Student: The target is a hemerythrin-like domain-containing protein from Pseudomonadota, and the site is a mostly helical surface with an adjoining loop. The binder is a nanobody, numbered sequentially rather than by an antibody scheme.

Target: MSTIVDFLGADHRACDDLFASAEAAAAQKNWDSARTLFTRFHEAMEHHLTMEEEVLFPAFEKRPGMAAGPTQVMRSEHVQMRGLMDDMANAVAASNRDGYLGLSETLNMLMQQHNLKEENMLYPMSDQVLNSERDGLIRTMEGMAR

Starting binder: QLQLVESGGGLVQPGGSLRLSCEASGFIAKVIFDGWYRQAPGKQRELVAFIITERDINYADSVKGRFTISRDNAKNTVYLQMNSLRPEDTAIYYCAKWARGDDSDPPGSSFYWGKGTPVTVSS

Predicted structure:
């Protein structure tokens, strides 16, 4: 079984690839592809956030004496990311290139900082403090419906 | 902008001790995480000790019982006491802080790295 860093970090890479593909299609005004690729990105990202919010964060937050500060910040950033993705869904549906690309730039900056904090801090912390539960948590997240 | 400066590294024999310091300068509204990382040549950086908020302290298995992380809020300084040092502890040690600055900072919180302090454990 992999670590939380490996499992969720790989999911970050998969989301990054879809994000880049959707952005490229929108930049080229290839709107049928842009809508399809953005929809795949949006669903992959929502699944990623849901795995964290329903499985990882509760396990972290339940530890005796463990402050919820890190996961509270991550949950707040998830709200911001969902807001941006909703706006991008509207822009791609409207074939609004400049609107989509502006939102894409903003979301990319947020995602990069968000993922950096998770991959350097939250995921390694979780692997250390949840190591006895790790395999079970990963199996639960792997089994979640997309 | 918050800046972190490590000190206290150096050359020490196996079995010896060192105390690393990480002093923060700049405004800190709230500290979410303080941590010590290390990176040996050719290896990925690894988290070795951390504090969440005031109380939640954890260590990597490889350093448990030998290393102690602590914080002096009055001095804005985080320490790593390293005892019973081994050659495999040789690395550049970095402190890191996840903190919120004042309201003029970008929204949310930011992650800050120190520049690193080398530690060599050798006969």
């Amino acid at each position: 079984m992999s670590t939380i860093v490996d499992f969720l970090g790989a999911d970050h890479r998969a989301c990054d690839d879809l994000f880049a593909s959707a952005e490229a299609a929108a930049a080229q005004k290839n709107w049928d592809s842009a809508r399809t690729l953005f929809t795949r990105f949006h669903e992959a990202m929502e699944h990623h956030l849901t795995m964290e919010e329903e499985v990882l964060f509760p396990a972290f937050e339940k530890r005796p004496g463990m402050a919820a500060g890190p996961t509270q910040v991550m949950r707040s950033e998830h709200v911001q990311m969902r807001g941006l993705m909703d706006d991008m869904a509207n822009a791609v549906a409207a074939s609004n290139r400049d609107g989509y690309l502006g939102l894409s730039e903003t979301l990319n900056m947020l995602m990069q900082q968000h993922n950096l904090k998770e991959e350097n801090m939250l995921y390694p912390m979780s692997d250390q403090v949840l190591n006895s539960e790790r395999d079970g948590l990963i199996r639960t997240m792997e089994g979640m419906a997309r | 902008q918050l800046q972190l400066v490590e000190s206290g590294g150096g050359l020490v024999q196996p079995g010896g001790s060192l105390r690393l310091s990480c002093e923060a300068s700049g405004f800190i509204a709230k500290v979410i995480f303080d941590g010590w990382y290390r990176q040996a040549p050719g290896k990925q950086r690894e988290l070795v000790a951390f504090i969440i908020t005031e109380r939640d302290i954890n260590y990597a298995d490889s350093v448990k019982g030998r290393f102690t992380i602590s914080r002096d809020n009055a001095k804005n300084t985080v320490y790593l006491q390293m005892n019973s040092l081994r050659p495999e502890d040789t690395a550049i040690y970095y402190c890191a802080k996840w903190a919120r600055g004042d309201d003029s900072d970008p929204p949310g919180s930011s992650f800050y790295w120190g520049k690193g302090t080398p530690v060599t454990v050798s006969s």

Tutor: Every structure and binding effect here is a computed estimate, untested by experiment. Each round swaps binder residues in the best design so far, which we call the reference.

Student: What comes of tryptophan 98 to tyrosine, in CDR3?

Tutor: Computed binding goes down. Tryptophan spans the target's Pro70, Val73, Met74, Lys117 and Met121, while the smaller tyrosine reaches only Lys117 and Met121. Binder Ser109 also loses its backbone hydrogen bond to target Lys117. The reduced hydrophobic cover is the likely cost.

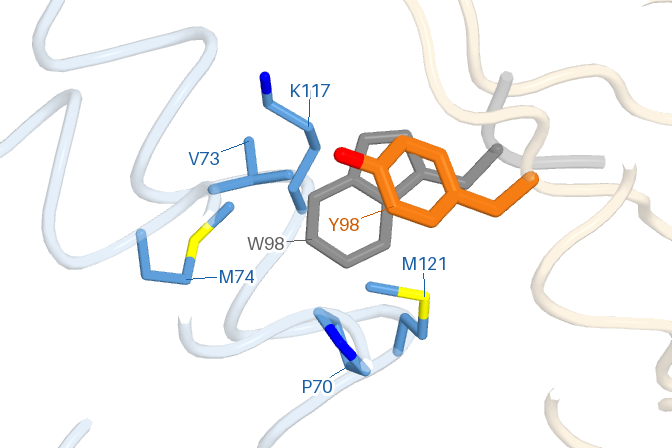
Tryptophan 98 to tyrosine, with the old side chain gray, the new one orange, and target Pro70, Val73, Met74, Lys117 and Met121 blue. The close-ups each come from a single predicted structure, whose polar contacts are dashed; the text counts only contacts that most of the models share.

Student: And phenylalanine 50 to tyrosine with aspartate 56 to asparagine, both in CDR2?

Tutor: The pair sends computed binding down. Either ring at 50 rests against target Met125, though tyrosine brings a polar hydroxyl. Asp56 lies against target Gly65 and Met66 and hydrogen-bonds to the Ala67 backbone; asparagine trades all that for a bond to the Pro64 backbone. Either swap could be responsible.

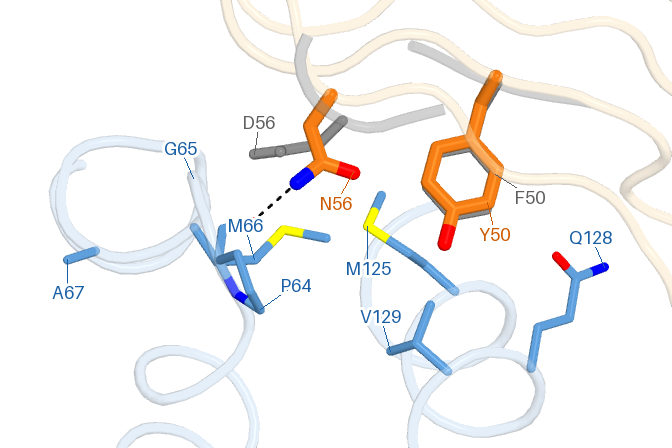
Phenylalanine 50 to tyrosine and aspartate 56 to asparagine, with target Pro64 through Ala67 and Met125.

Student: Suppose phenylalanine 50 to tyrosine comes with tyrosine 59 to phenylalanine in CDR2 and serine 109 to isoleucine in CDR3.

Tutor: Computed binding goes down sharply, and the binder shifts. Tyr50 meets target Val129 as well as Met125, and position 59 goes from grazing target Gln128 to a backbone hydrogen bond with it. But Ile109 loses the bond to target Lys117, only brushing Ala68 and Val73, and CDR2 lets go of target Gly65, Ala67 and Pro70. That loosening may outweigh the gains.

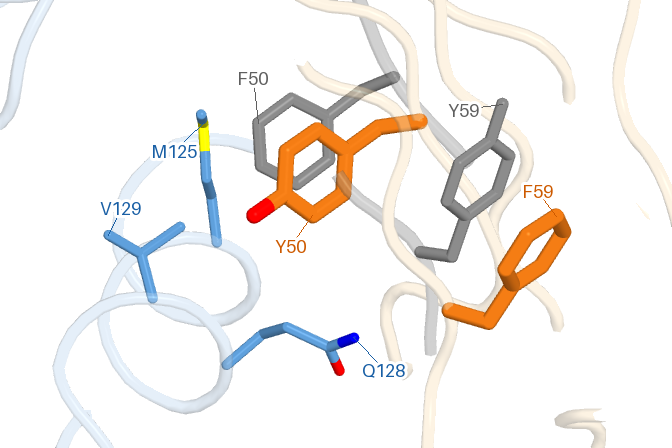
Phenylalanine 50 to tyrosine and tyrosine 59 to phenylalanine, beside target Met125, Gln128 and Val129.

Student: How about isoleucine 32 to tyrosine in CDR1, tyrosine 59 to arginine and serine 109 to glycine?

Tutor: Computed binding holds about level, so the reference stays. Tyr32 keeps isoleucine's contact with target Pro70, adding Gly69 and a hydrogen bond to the Ala68 backbone, and binder Phe111 gains target Lys117. Arg59 finds no lasting partner, binder Leu47 leaves target Met125, and the hydrogen bonds from binder positions 56 and 109 disappear. Gains and losses may cancel.

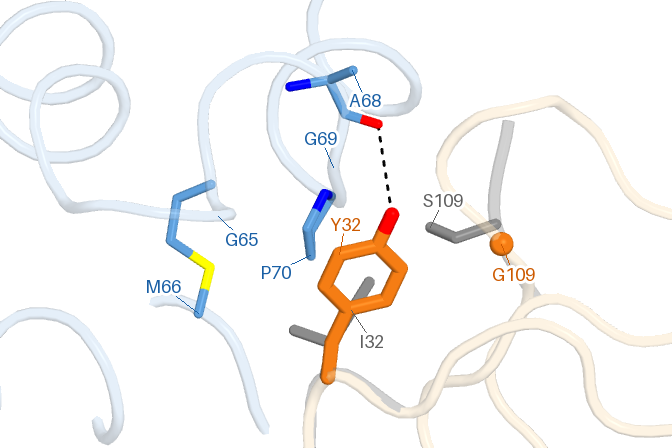
Isoleucine 32 to tyrosine and serine 109 to glycine, with the old binder overlaid on the new pose near target Ala68, Gly69 and Pro70.

Student: What about phenylalanine 33 to aspartate, in CDR1, plus aspartate 56 to tryptophan?

Tutor: Computed binding goes far down. The variant cannot be placed reliably, so its contacts are unknown. Phe33 normally sits against target Met121 and Met125, where a charge would probably be costly to bury, and tryptophan might crowd the target loop at Gly65 and Met66.

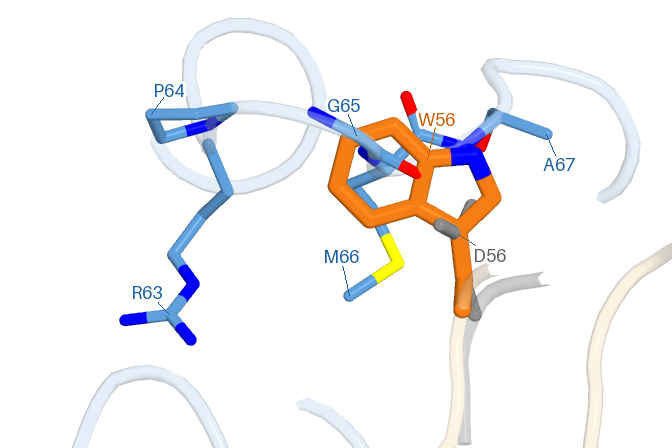
Aspartate 56 to tryptophan, with the variant overlaid on the earlier pose beside target Arg63 through Ala67.

Student: And phenylalanine 50 to leucine alone?

Tutor: That takes computed binding down steeply. Leucine still touches target Met125, but the binder moves. Its Phe33 gains target Pro70 as Ile32 loses it, its Tyr37 switches its hydrogen bond from the target's Asn120 backbone to Met121, and its Leu47 loses a backbone bond to target Gln128. The aromatic ring seems to help seat the whole interface.

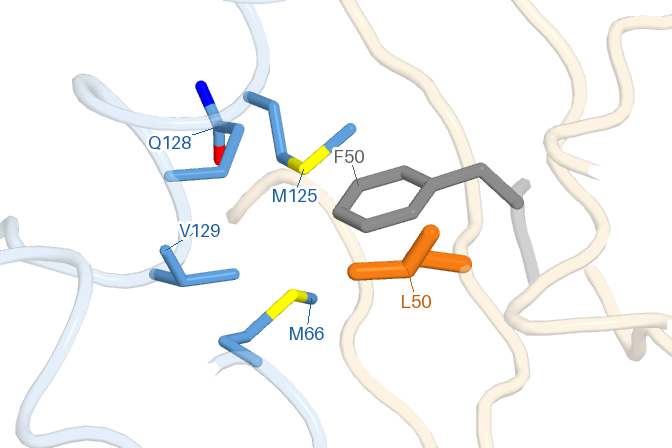
Phenylalanine 50 to leucine, among target Met66, Met125, Gln128 and Val129.

Student: What does serine 109 to arginine do?

Tutor: It leaves computed binding essentially unchanged and is not kept. The backbone bond to target Lys117 goes, and arginine merely skims target Gln113, which suggests that bond is dispensable.

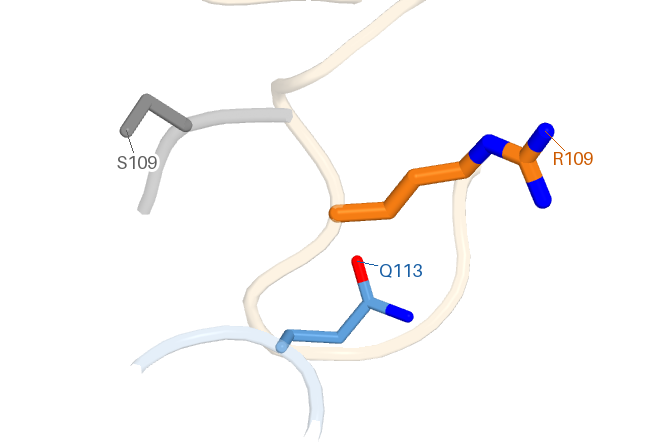
Serine 109 to arginine near target Gln113, with the old binder overlaid on the new pose.

Student: And serine 109 to tryptophan?

Tutor: Here computed binding goes down. Tryptophan exchanges the bond to target Lys117 for packing against Val73. Since arginine loses that bond harmlessly, the rigid, bulky ring may fit poorly, but the contacts alone do not explain the drop.

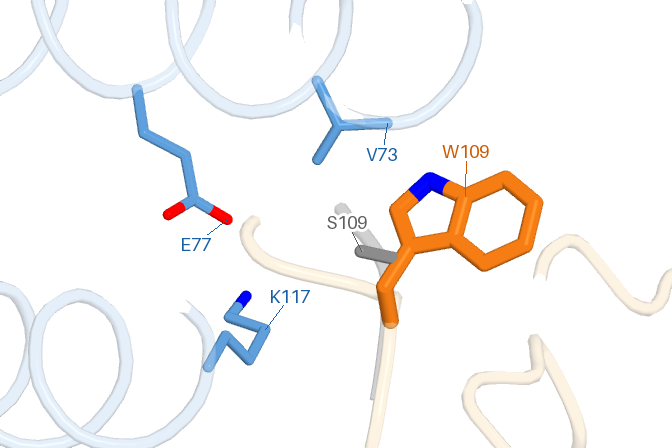
Serine 109 to tryptophan, with target Val73, Glu77 and Lys117.

Student: What happens with isoleucine 52 to leucine, in CDR2?

Tutor: Computed binding goes up, and this becomes the reference. Leucine keeps target Pro70 and Met125 and reaches Phe60 and Ala67 in place of Met66. Binder Asp56 leaves target Gly65 but gains a salt bridge to Arg63. Branching farther from the backbone probably lets an equally greasy side chain fit better.

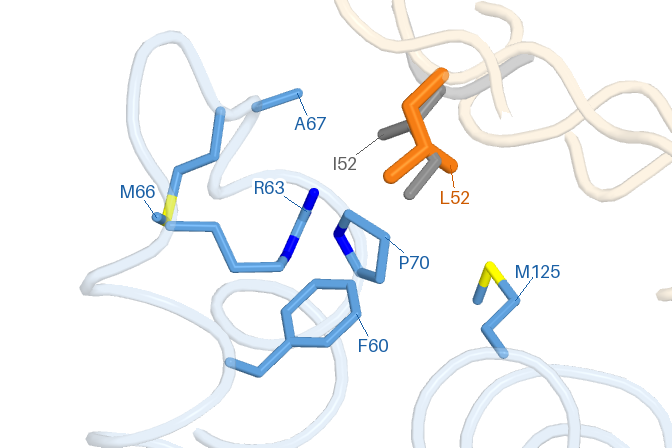
Isoleucine 52 to leucine, among target Phe60, Arg63, Met66, Ala67, Pro70 and Met125.

Student: Then threonine 53 to histidine in CDR2, aspartate 56 to valine and tryptophan 98 to isoleucine?

Tutor: Against the new reference, computed binding goes down. His53 settles against target Gly69, where threonine only grazes Ala67. But Val56 cannot make aspartate's salt bridge or side-chain hydrogen bond, and Ile98 gives up target Pro70, Val73 and Met74. Binder Ile32, Phe50 and Leu52 lose packing too, so the cost may be spread out.

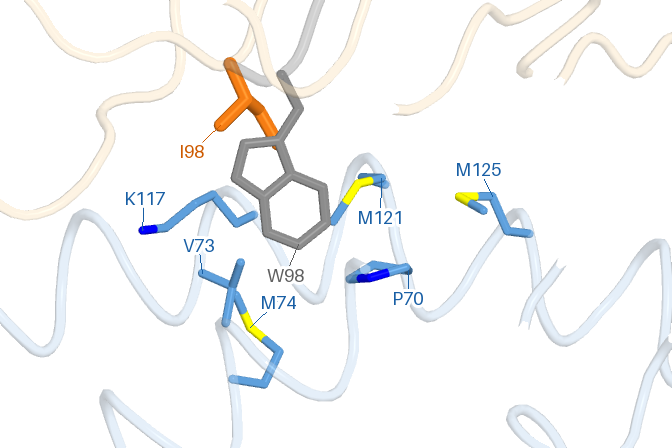
Tryptophan 98 to isoleucine, with target Pro70, Val73, Met74, Lys117 and Met121.

Student: How does isoleucine 32 to tyrosine fare with arginine 100 to isoleucine, in CDR3?

Tutor: Together they bring computed binding down. Tyr32 adds target Gly69 and Val73 to Pro70, and binder Leu52 gains target Met66, while Ile100 loses only arginine's faint touch on target Val73. The contacts leave this result unexplained.

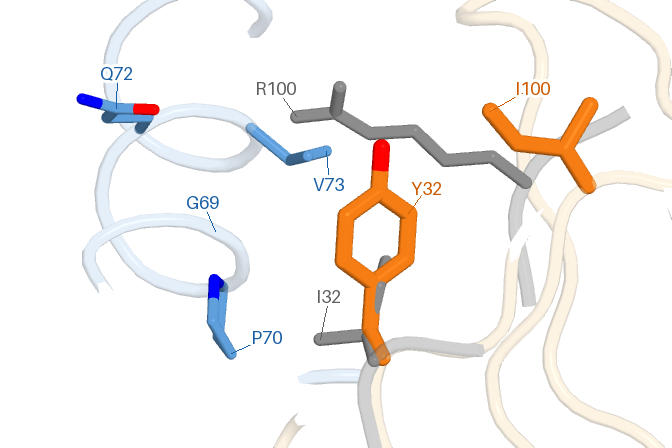
Isoleucine 32 to tyrosine and arginine 100 to isoleucine, near target Gly69, Pro70, Gln72 and Val73.

Student: What of valine 31 to arginine in CDR1, aspartate 56 to threonine, and phenylalanine 111 to leucine in CDR3?

Tutor: Computed binding goes up, so all three join Leu52 in the reference. Position 31 has no stable target contact either way. Thr56 gives up the links to target Arg63 and Ala67 but lies against Gly65 and Met66, hydrogen-bonding to the Gly65 backbone. Leu111 keeps target Met121 and trades Asn120 for Leu116 and Lys117. Binder Phe50 gains target Met66 and binder Asn58 bonds to target Gln128, though Leu52 loses target Phe60. A snugger fit is plausible, but no single swap can take the credit.

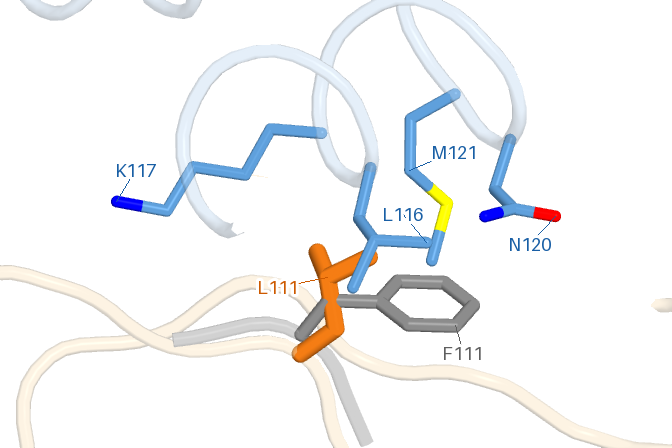
Phenylalanine 111 to leucine, beside target Leu116, Lys117, Asn120 and Met121.

Student: And tryptophan 98 to leucine with proline 107 to leucine, both in CDR3?

Tutor: This round moves computed binding up, and both swaps carry forward. Leu98 retains only target Lys117 and Met121, but Leu107 reaches target Glu77 and Leu110, where proline has no steady partner. Binder Ile32 spreads onto target Gly69 and Val73, while binder Leu111 loses target Leu116. Since the other rounds that shrink position 98 fare worse, the new packing may compensate, though the swaps are never separated.

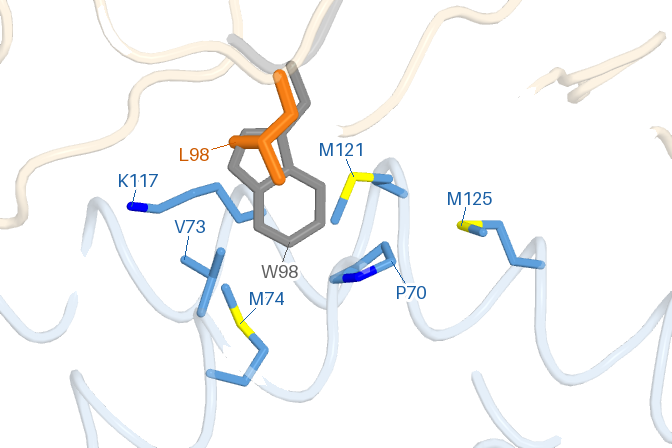
Tryptophan 98 to leucine, with target Pro70, Val73, Met74, Lys117 and Met121.

Student: What follows from asparagine 58 to serine, in CDR2?

Tutor: Computed binding stays about the same, and the reference keeps asparagine. Both hydrogen-bond to target Gln128, whose bond with the binder backbone passes from Leu47 to Ala60. Either small polar residue appears adequate.

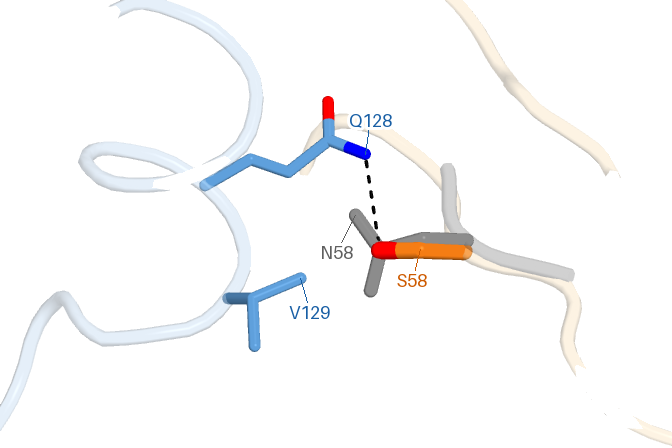
Asparagine 58 to serine, beside target Gln128 and Val129.

Student: How about leucine 52 to valine, with aspartate 105 to leucine and leucine 111 to lysine in CDR3?

Tutor: Computed binding goes down a long way. The shorter Val52 keeps target Met66 but loses Pro70 and Met125, and Lys111 leaves target Lys117 and Met121, perhaps through charge repulsion. Position 105, previously without a partner, only brushes target Lys117. Binder Ile32, Asn58 and Leu107 also lose contacts. Weakening two hydrophobic anchors together is the likely problem.

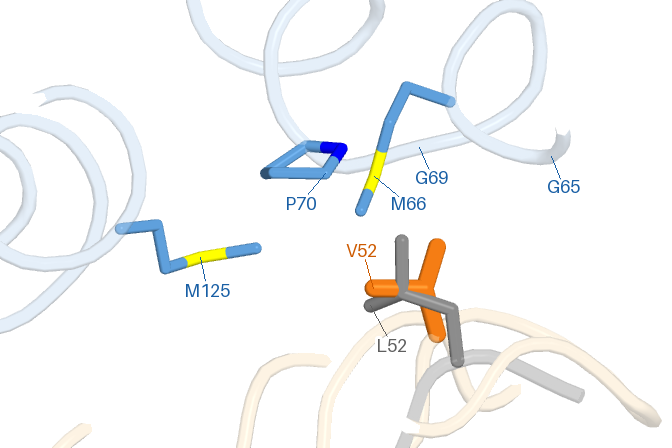
Leucine 52 to valine, with target Gly65, Met66, Gly69, Pro70 and Met125.

Student: And phenylalanine 33 to threonine?

Tutor: With that swap, computed binding goes down. Threonine still touches target Met121 and Met125, but binder Leu52 loses target Pro70 and Met125, and binder Asn58 its bond to target Gln128. Binder Leu98 gains target Pro70 and Ser109 gains a hydrogen bond to target Lys117, apparently too little to compensate. The ring probably supports its neighbours' packing.

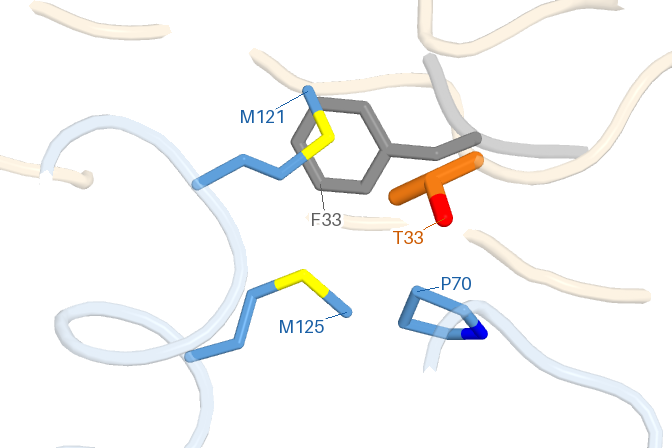
Phenylalanine 33 to threonine, near target Pro70, Met121 and Met125.

Student: Which design comes out best overall?

Tutor: The one carrying Arg31, Leu52, Thr56, Leu98, Leu107 and Leu111. Its computed binding is far above the start's, and its interface is confidently predicted.

Final binder: QLQLVESGGGLVQPGGSLRLSCEASGFIAKRIFDGWYRQAPGKQRELVAFILTERTINYADSVKGRFTISRDNAKNTVYLQMNSLRPEDTAIYYCAKLARGDDSDPLGSSLYWGKGTPVTVSS

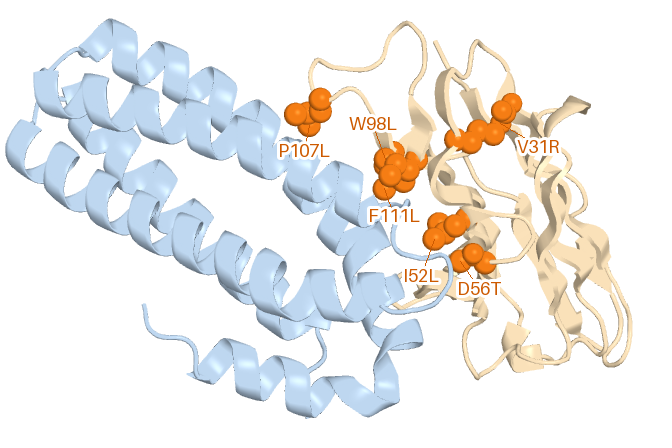
The whole final complex, with the target pale blue, the binder pale orange and side chains that differ from the start as orange spheres.

Student: So what does this target want from a binder?

Tutor: The predictions favor hydrophobic cover over target Met66, Pro70, Met121 and Met125. On the binder, that means phenylalanines at 33 and 50 and leucine at 52, flanked by Ile32 and framework Leu47. In CDR3 they favor leucines at 98 and 111 against target Lys117 and Met121, with Leu107 reaching target Glu77 and Leu110, though these are supported only in combinations.

Around that core, the favored binder has small polar residues, Thr56 by the target loop and asparagine or serine at 58 for target Gln128, while framework Tyr37 and Trp113 meet target Asn120. The predictions argue against shrinking binder position 33 or 50, putting tryptophan at 109, or replacing Trp98 without gaining packing elsewhere. More tentatively, they discourage valine at 52 and charges at 33 or 111.